Target, a bacterial response regulator: MSVDTRMHELLIGGAPASVIGMQRVLVVDDDPAVQRVLQRTIGRMDLDVRICEDGDEALALVRSQLQPFGLAILDRNIPGTSGAELVNALRAISPAIRIMMISGDEAIVDEAELLECGVEGLLVKPFELSEIRSRIMRLLDCPDIC

Starting antibody Fv: VH: QVQLVQSGAEVKKPGSSVKVSCKASGGNFDDATYSWVRQAPGQGLEWMGWIVPLLDETNYAQKFQGRVIITADESSNTAYMELNSLKSEDTAVYYCAKAKAYGVDKDYPPGSTPLDIWGQGTMVTVSS VL: DIVLTQTPLSLPVSLGDQASISCRSSQSLVDSYGDNALHWYLQKPGQSPKLLIYKASNRYSGVPDRFSGSGSGTDFTLKISRVEAEDLGVYFCSQNLENGPITFGAGTKLELK

The site comprised a helical stretch bearing Val34, Val37, Arg36, Arg40 and Arg44, the Lys125–Glu128 loop, and the helix beginning at Leu129. Antibody residues are marked HC (heavy chain) or LC (light chain), unmarked residues belong to the target, and numbering is sequential along each chain. Initially, HC Ala101 and HC Gly103 in CDR-H3 formed backbone hydrogen bonds with Leu129 and Phe127, while HC Asp30, HC Glu57 and HC Glu74 paired with arginines. Every structure, gain, loss and tie described here was computed rather than measured.

Round 1 introduced HC Asn28Tyr in CDR-H1, and the variant was superior by the score. The asparagine had only grazed Arg133, whereas the tyrosine lay against both Arg133 and Met137. A broad ring probably suited these long, flexible side chains. This design became the incumbent.

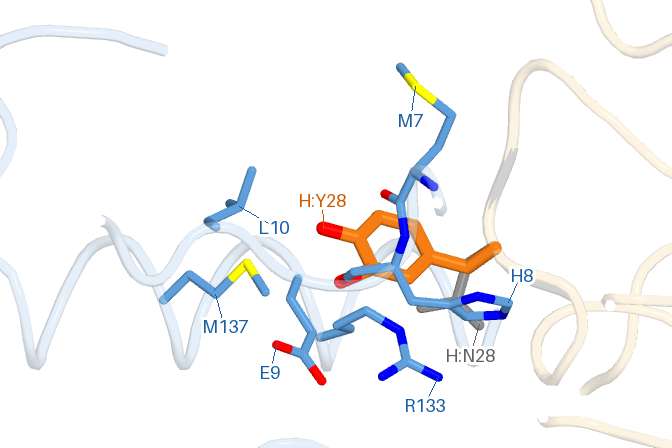
HC Asn28Tyr near Arg133 and Met137, with the old side chain gray, the new one orange and target residues blue. These views use one predicted model apiece and draw its polar contacts as dashes; only those that persist from model to model count as bonds in the text.

In round 2, HC Leu55Phe in CDR-H2 left the modelled likelihood of binding about the same. The ring extended the leucine's side-chain contact with Arg36 to Val37 and Arg40, but the position lost its backbone hydrogen bonds to both arginines, and neighbouring residues lost contacts with Arg44. Gains and losses apparently cancelled, and the incumbent stood.

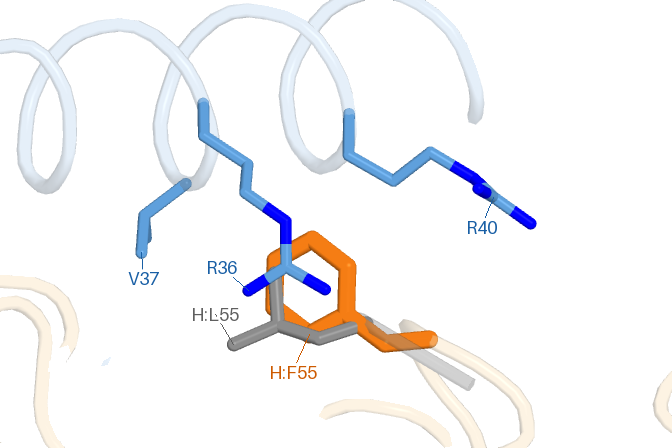
HC Leu55Phe with Arg36, Val37 and Arg40.

Round 3 combined HC Tyr28Glu with HC Ala101Asn and roughly tied with the incumbent by the score. The glutamate gave up Met137 and scarcely reached Arg133, while the asparagine lost the alanine's hydrogen bond and packing with Leu129. The contacts did not explain why these losses cost so little. Neither swap was kept.

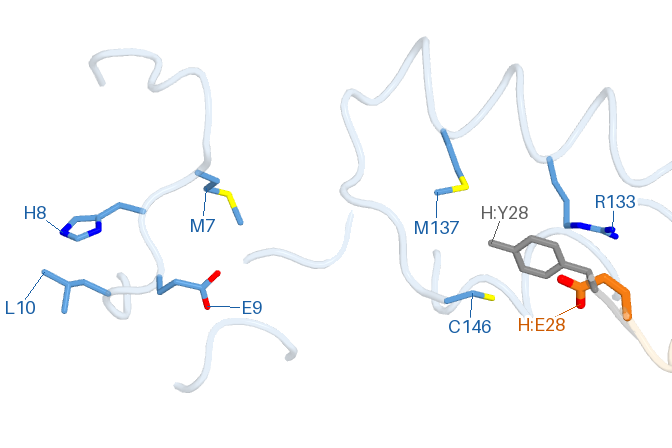
HC Tyr28Glu near Arg133 and Met137.

HC Tyr28Phe and HC Gly103Leu, paired in round 4, made the antibody more likely to bind, by the model. The phenylalanine kept Arg133, though not Met137. The leucine preserved the glycine's backbone bond to Phe127 and added a side chain among Val34, Val37, Lys125 and Phe127. Filling this largely nonpolar patch was a plausible source of the gain, although the swaps were not separated. Both were carried forward.

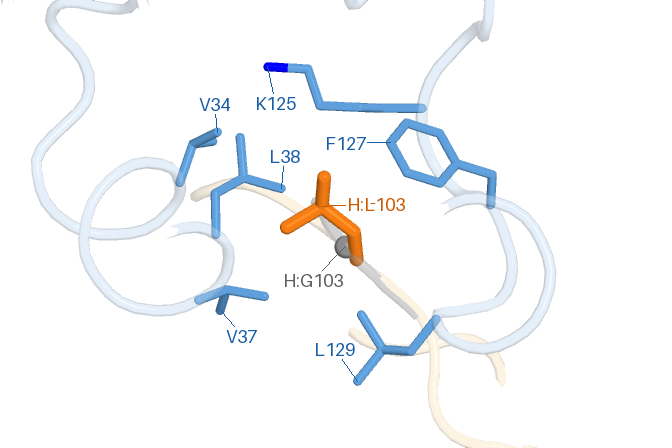
HC Gly103Leu among Val34, Val37, Lys125 and Phe127.

Round 5 brought HC Tyr102Phe and HC Asp105Ser, giving a design superior by the score. The phenylalanine retained Phe127 and Glu128 while releasing Pro126. The aspartate had touched Val34 and formed a salt bridge with Lys125, but it also sat near the like-charged target Asp31; the serine only brushed Asp31 and Ala33. Relief of that repulsion may have outweighed the lost bridge, though neither swap was tested alone. HC Leu103 also shifted from Val37 to Ala33. The pair joined the incumbent.

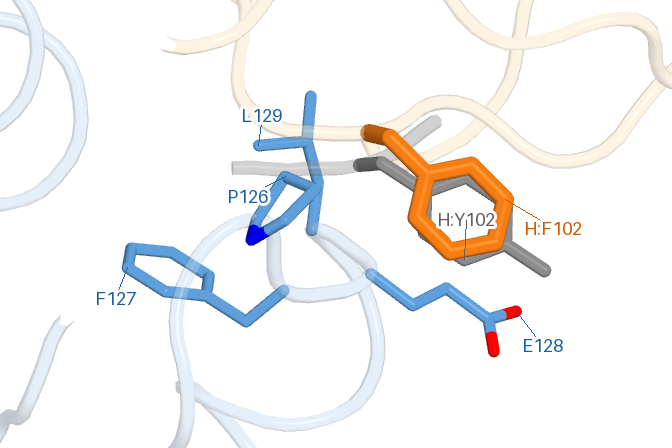
HC Tyr102Phe beside Pro126, Phe127 and Glu128.

With LC Gly100Gln in round 6, the model judged binding less likely. Neither residue at this CDR-L3 position made a lasting target contact, but HC Leu103 slipped from Ala33 back to Val37. Any effect was presumably indirect, perhaps through loop shape, and the glycine stayed.

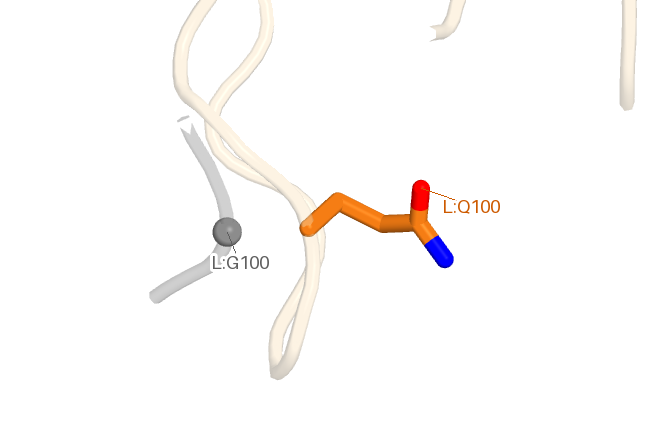
LC Gly100Gln, with no target residue close enough to show.

Round 7 tested HC Leu103Val, which was inferior by the score. The valine kept the backbone bond to Phe127 but traded Ala33 and Lys125 for Val37 and Leu129, and HC Tyr108 lost Pro126. Since both side chains are hydrophobic, leucine's longer reach probably mattered, and it was retained.

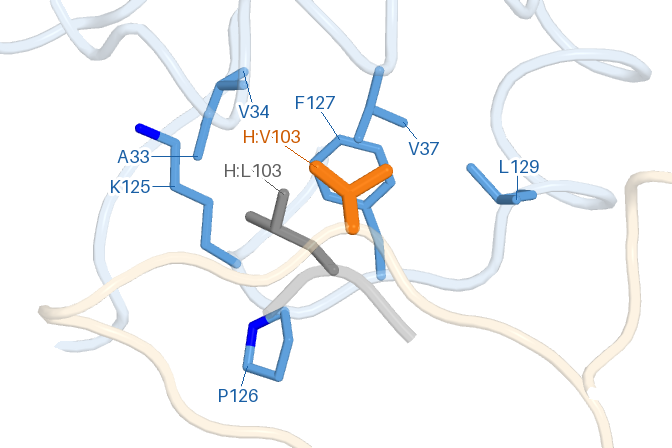
HC Leu103Val with Ala33, Val34, Val37, Lys125, Phe127 and Leu129.

HC Tyr108Phe, in round 8, lowered the modelled likelihood of binding. The tyrosine had rested against Lys125 and Pro126; the phenylalanine touched Gly104 instead, and HC Leu103 lost Ala33 and Lys125. The hydroxyl may have helped position the ring, although it had no target hydrogen bond in the incumbent. The swap was dropped.

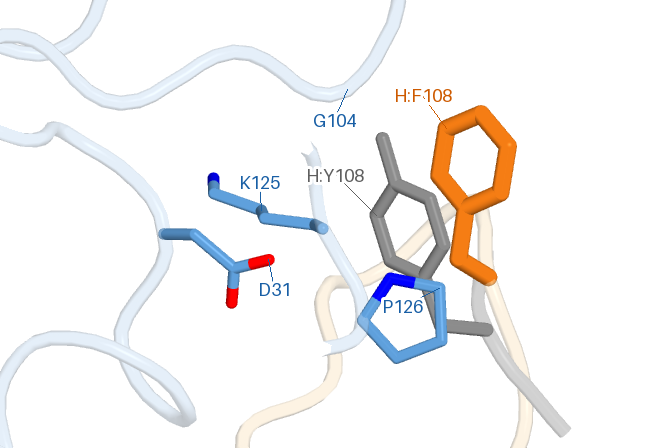
HC Tyr108Phe near Gly104, Lys125 and Pro126.

Round 9 paired HC Glu57Ser with LC Tyr33Ser, and the result was far inferior by the score. The glutamate's salt bridge to Arg36 vanished, as did the tyrosine's contact with Pro126, and neither serine engaged the target. Both were probably too short to do so, but the loss could not be apportioned between them. The incumbent remained.

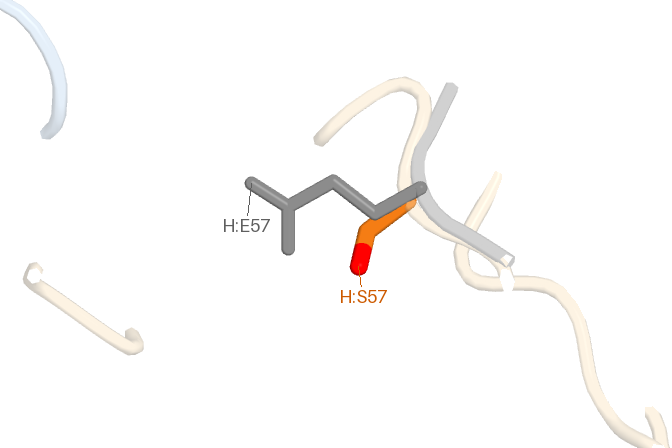
HC Glu57Ser, with no target residue within drawing range.

In round 10, HC Pro53Asp and HC Leu55Trp made binding much less likely, by the model. The aspartate formed salt bridges with Arg40 and Arg44, and the position's backbone hydrogen bond moved from Arg44 to Arg40. The tryptophan kept Val37 but exchanged packing against Arg36 for a backbone bond. Meanwhile HC Glu57 lost its bridge to Arg36, and HC Leu103 lost Ala33 and Lys125. Removing a rigid proline while adding bulk may have distorted CDR-H2. Both swaps were discarded.

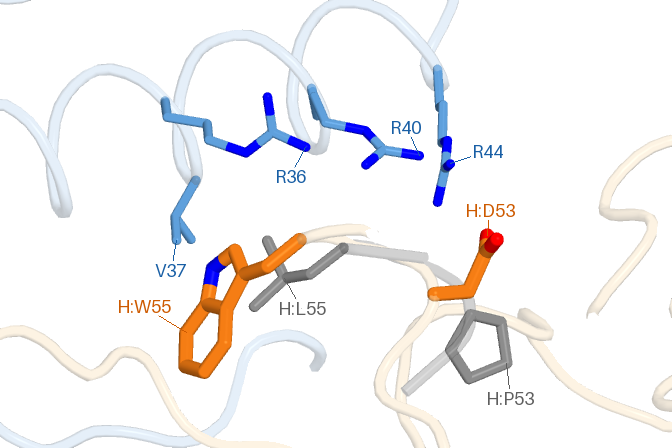
HC Pro53Asp and HC Leu55Trp with Arg36, Val37, Arg40 and Arg44.

The round 11 swaps, HC Ala101Leu and HC Tyr108Trp, proved far inferior by the score. The leucine merely reproduced the alanine's contacts with Leu129, while the tryptophan lost Lys125 and Pro126 and found no other partner. As with phenylalanine, a different ring seemed unable to take the tyrosine's place, although either swap could have contributed. Neither was adopted.

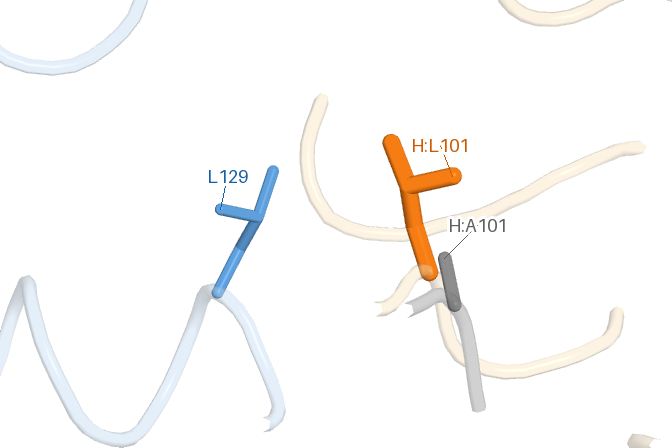
HC Ala101Leu beside Leu129.

Round 12 tried HC Lys100Arg in CDR-H3, and the variant was less likely to bind, by the model. The arginine kept the lysine's contact with Glu128 and added a salt bridge, but HC Leu103 lost Lys125 and picked up Val37. The bulkier group may have disturbed the loop more than the ion pair repaid, and the lysine stayed.

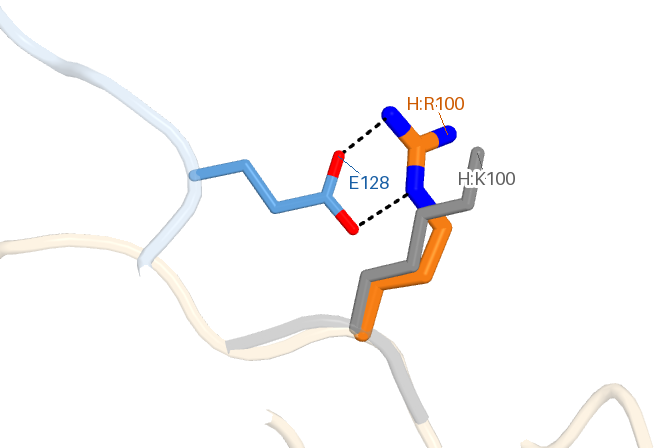
HC Lys100Arg beside Glu128.

Round 13 placed HC Val52Leu in CDR-H2, which raised the modelled likelihood of binding. The valine had made no lasting contact, whereas the leucine reached Leu129, probably burying more of that nonpolar side chain. HC Asp56 also gained a salt bridge with Arg40, and HC Leu103 added Pro126. This variant became the incumbent.

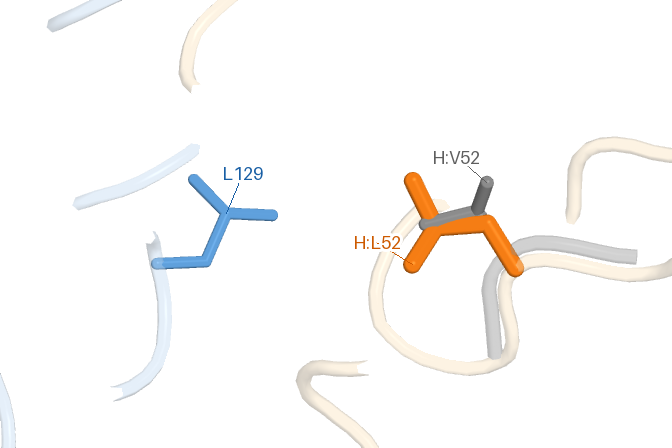
HC Val52Leu beside Leu129.

HC Thr33Val and HC Pro110Ser together, in round 14, were far inferior by the score. Neither position engaged the target before or after, yet HC Leu52 lost Leu129, HC Leu103 lost Ala33, and HC Asp30 lost a salt bridge with Arg133. One or both original residues may have supported the binding loops, and both were retained.

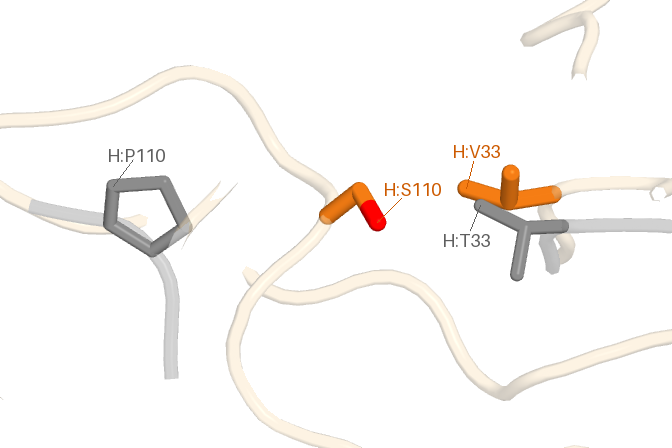
HC Thr33Val and HC Pro110Ser, with no target residue near enough to show.

In round 15, HC Ala101Thr made binding less likely, by the model. The threonine kept the hydrogen bond and packing with Leu129, but the HC Asp56 bridge to Arg40 and the HC Leu103 contact with Pro126 disappeared. Extra bulk seemed to offer nothing here, although the tie involving asparagine argued against a strict size limit. The alanine stayed.

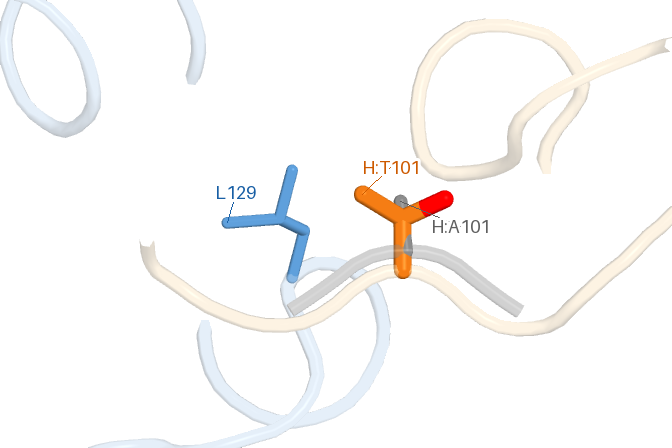
HC Ala101Thr beside Leu129.

Round 16 combined HC Asp107Gly with HC Ser112Leu and was inferior by the score. Neither CDR-H3 position held a target contact in either form. HC Lys100 gained a bridge to Glu128, but HC Asp56 lost Arg40, and HC Leu103 lost Ala33 and Lys125, suggesting a change in loop posture. The pair was not kept.

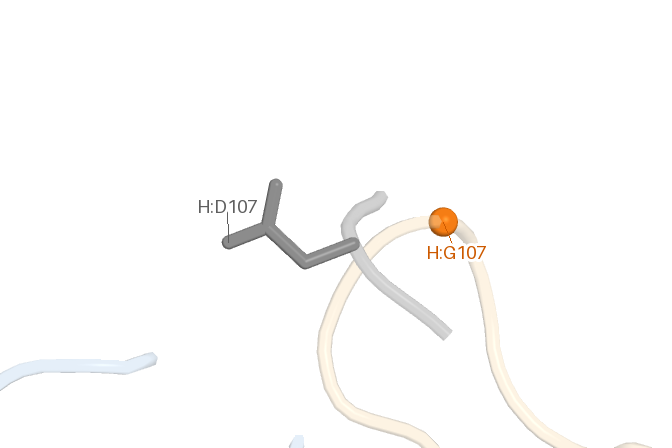
HC Asp107Gly, with no target residue close enough to draw.

The best design was the round 13 incumbent, carrying HC Asn28Phe, HC Val52Leu, HC Tyr102Phe, HC Gly103Leu and HC Asp105Ser. It was far superior to the start by the score, and its predicted interface was confident.

Final antibody Fv: VH: QVQLVQSGAEVKKPGSSVKVSCKASGGFFDDATYSWVRQAPGQGLEWMGWILPLLDETNYAQKFQGRVIITADESSNTAYMELNSLKSEDTAVYYCAKAKAFLVSKDYPPGSTPLDIWGQGTMVTVSS VL: DIVLTQTPLSLPVSLGDQASISCRSSQSLVDSYGDNALHWYLQKPGQSPKLLIYKASNRYSGVPDRFSGSGSGTDFTLKISRVEAEDLGVYFCSQNLENGPITFGAGTKLELK

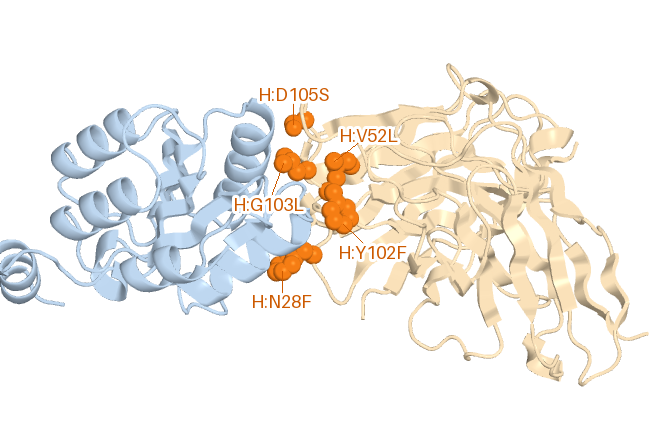
The final complex, with the target pale blue, the antibody pale orange and side chains differing from the start as orange spheres.

Overall, the predictions favored a hydrophobic centre anchored by backbone bonds from HC Ala101 to Leu129 and from HC Leu103 to Phe127. Leucine suited HC 103, against Ala33, Val34 and the Lys125 loop, and HC 52, against Leu129; the shorter valine was inferior at both. The best design also placed aromatic rings at HC 28 for Arg133 and Met137, HC 102 for Phe127 and Glu128, and LC 33 for Pro126, with tyrosine preferred at HC 108. Acidic residues at HC 30, 56, 57 and 74 met the target's arginines, while a neutral serine at HC 105 avoided a like charge beside target Asp31.

The predictions gave no reason to enlarge HC Leu55 or HC Ala101, and they disfavored variants that gained a salt bridge while unsettling existing packing. They also warned against treating loop residues without target contacts as free to change, since such swaps often loosened contacts elsewhere.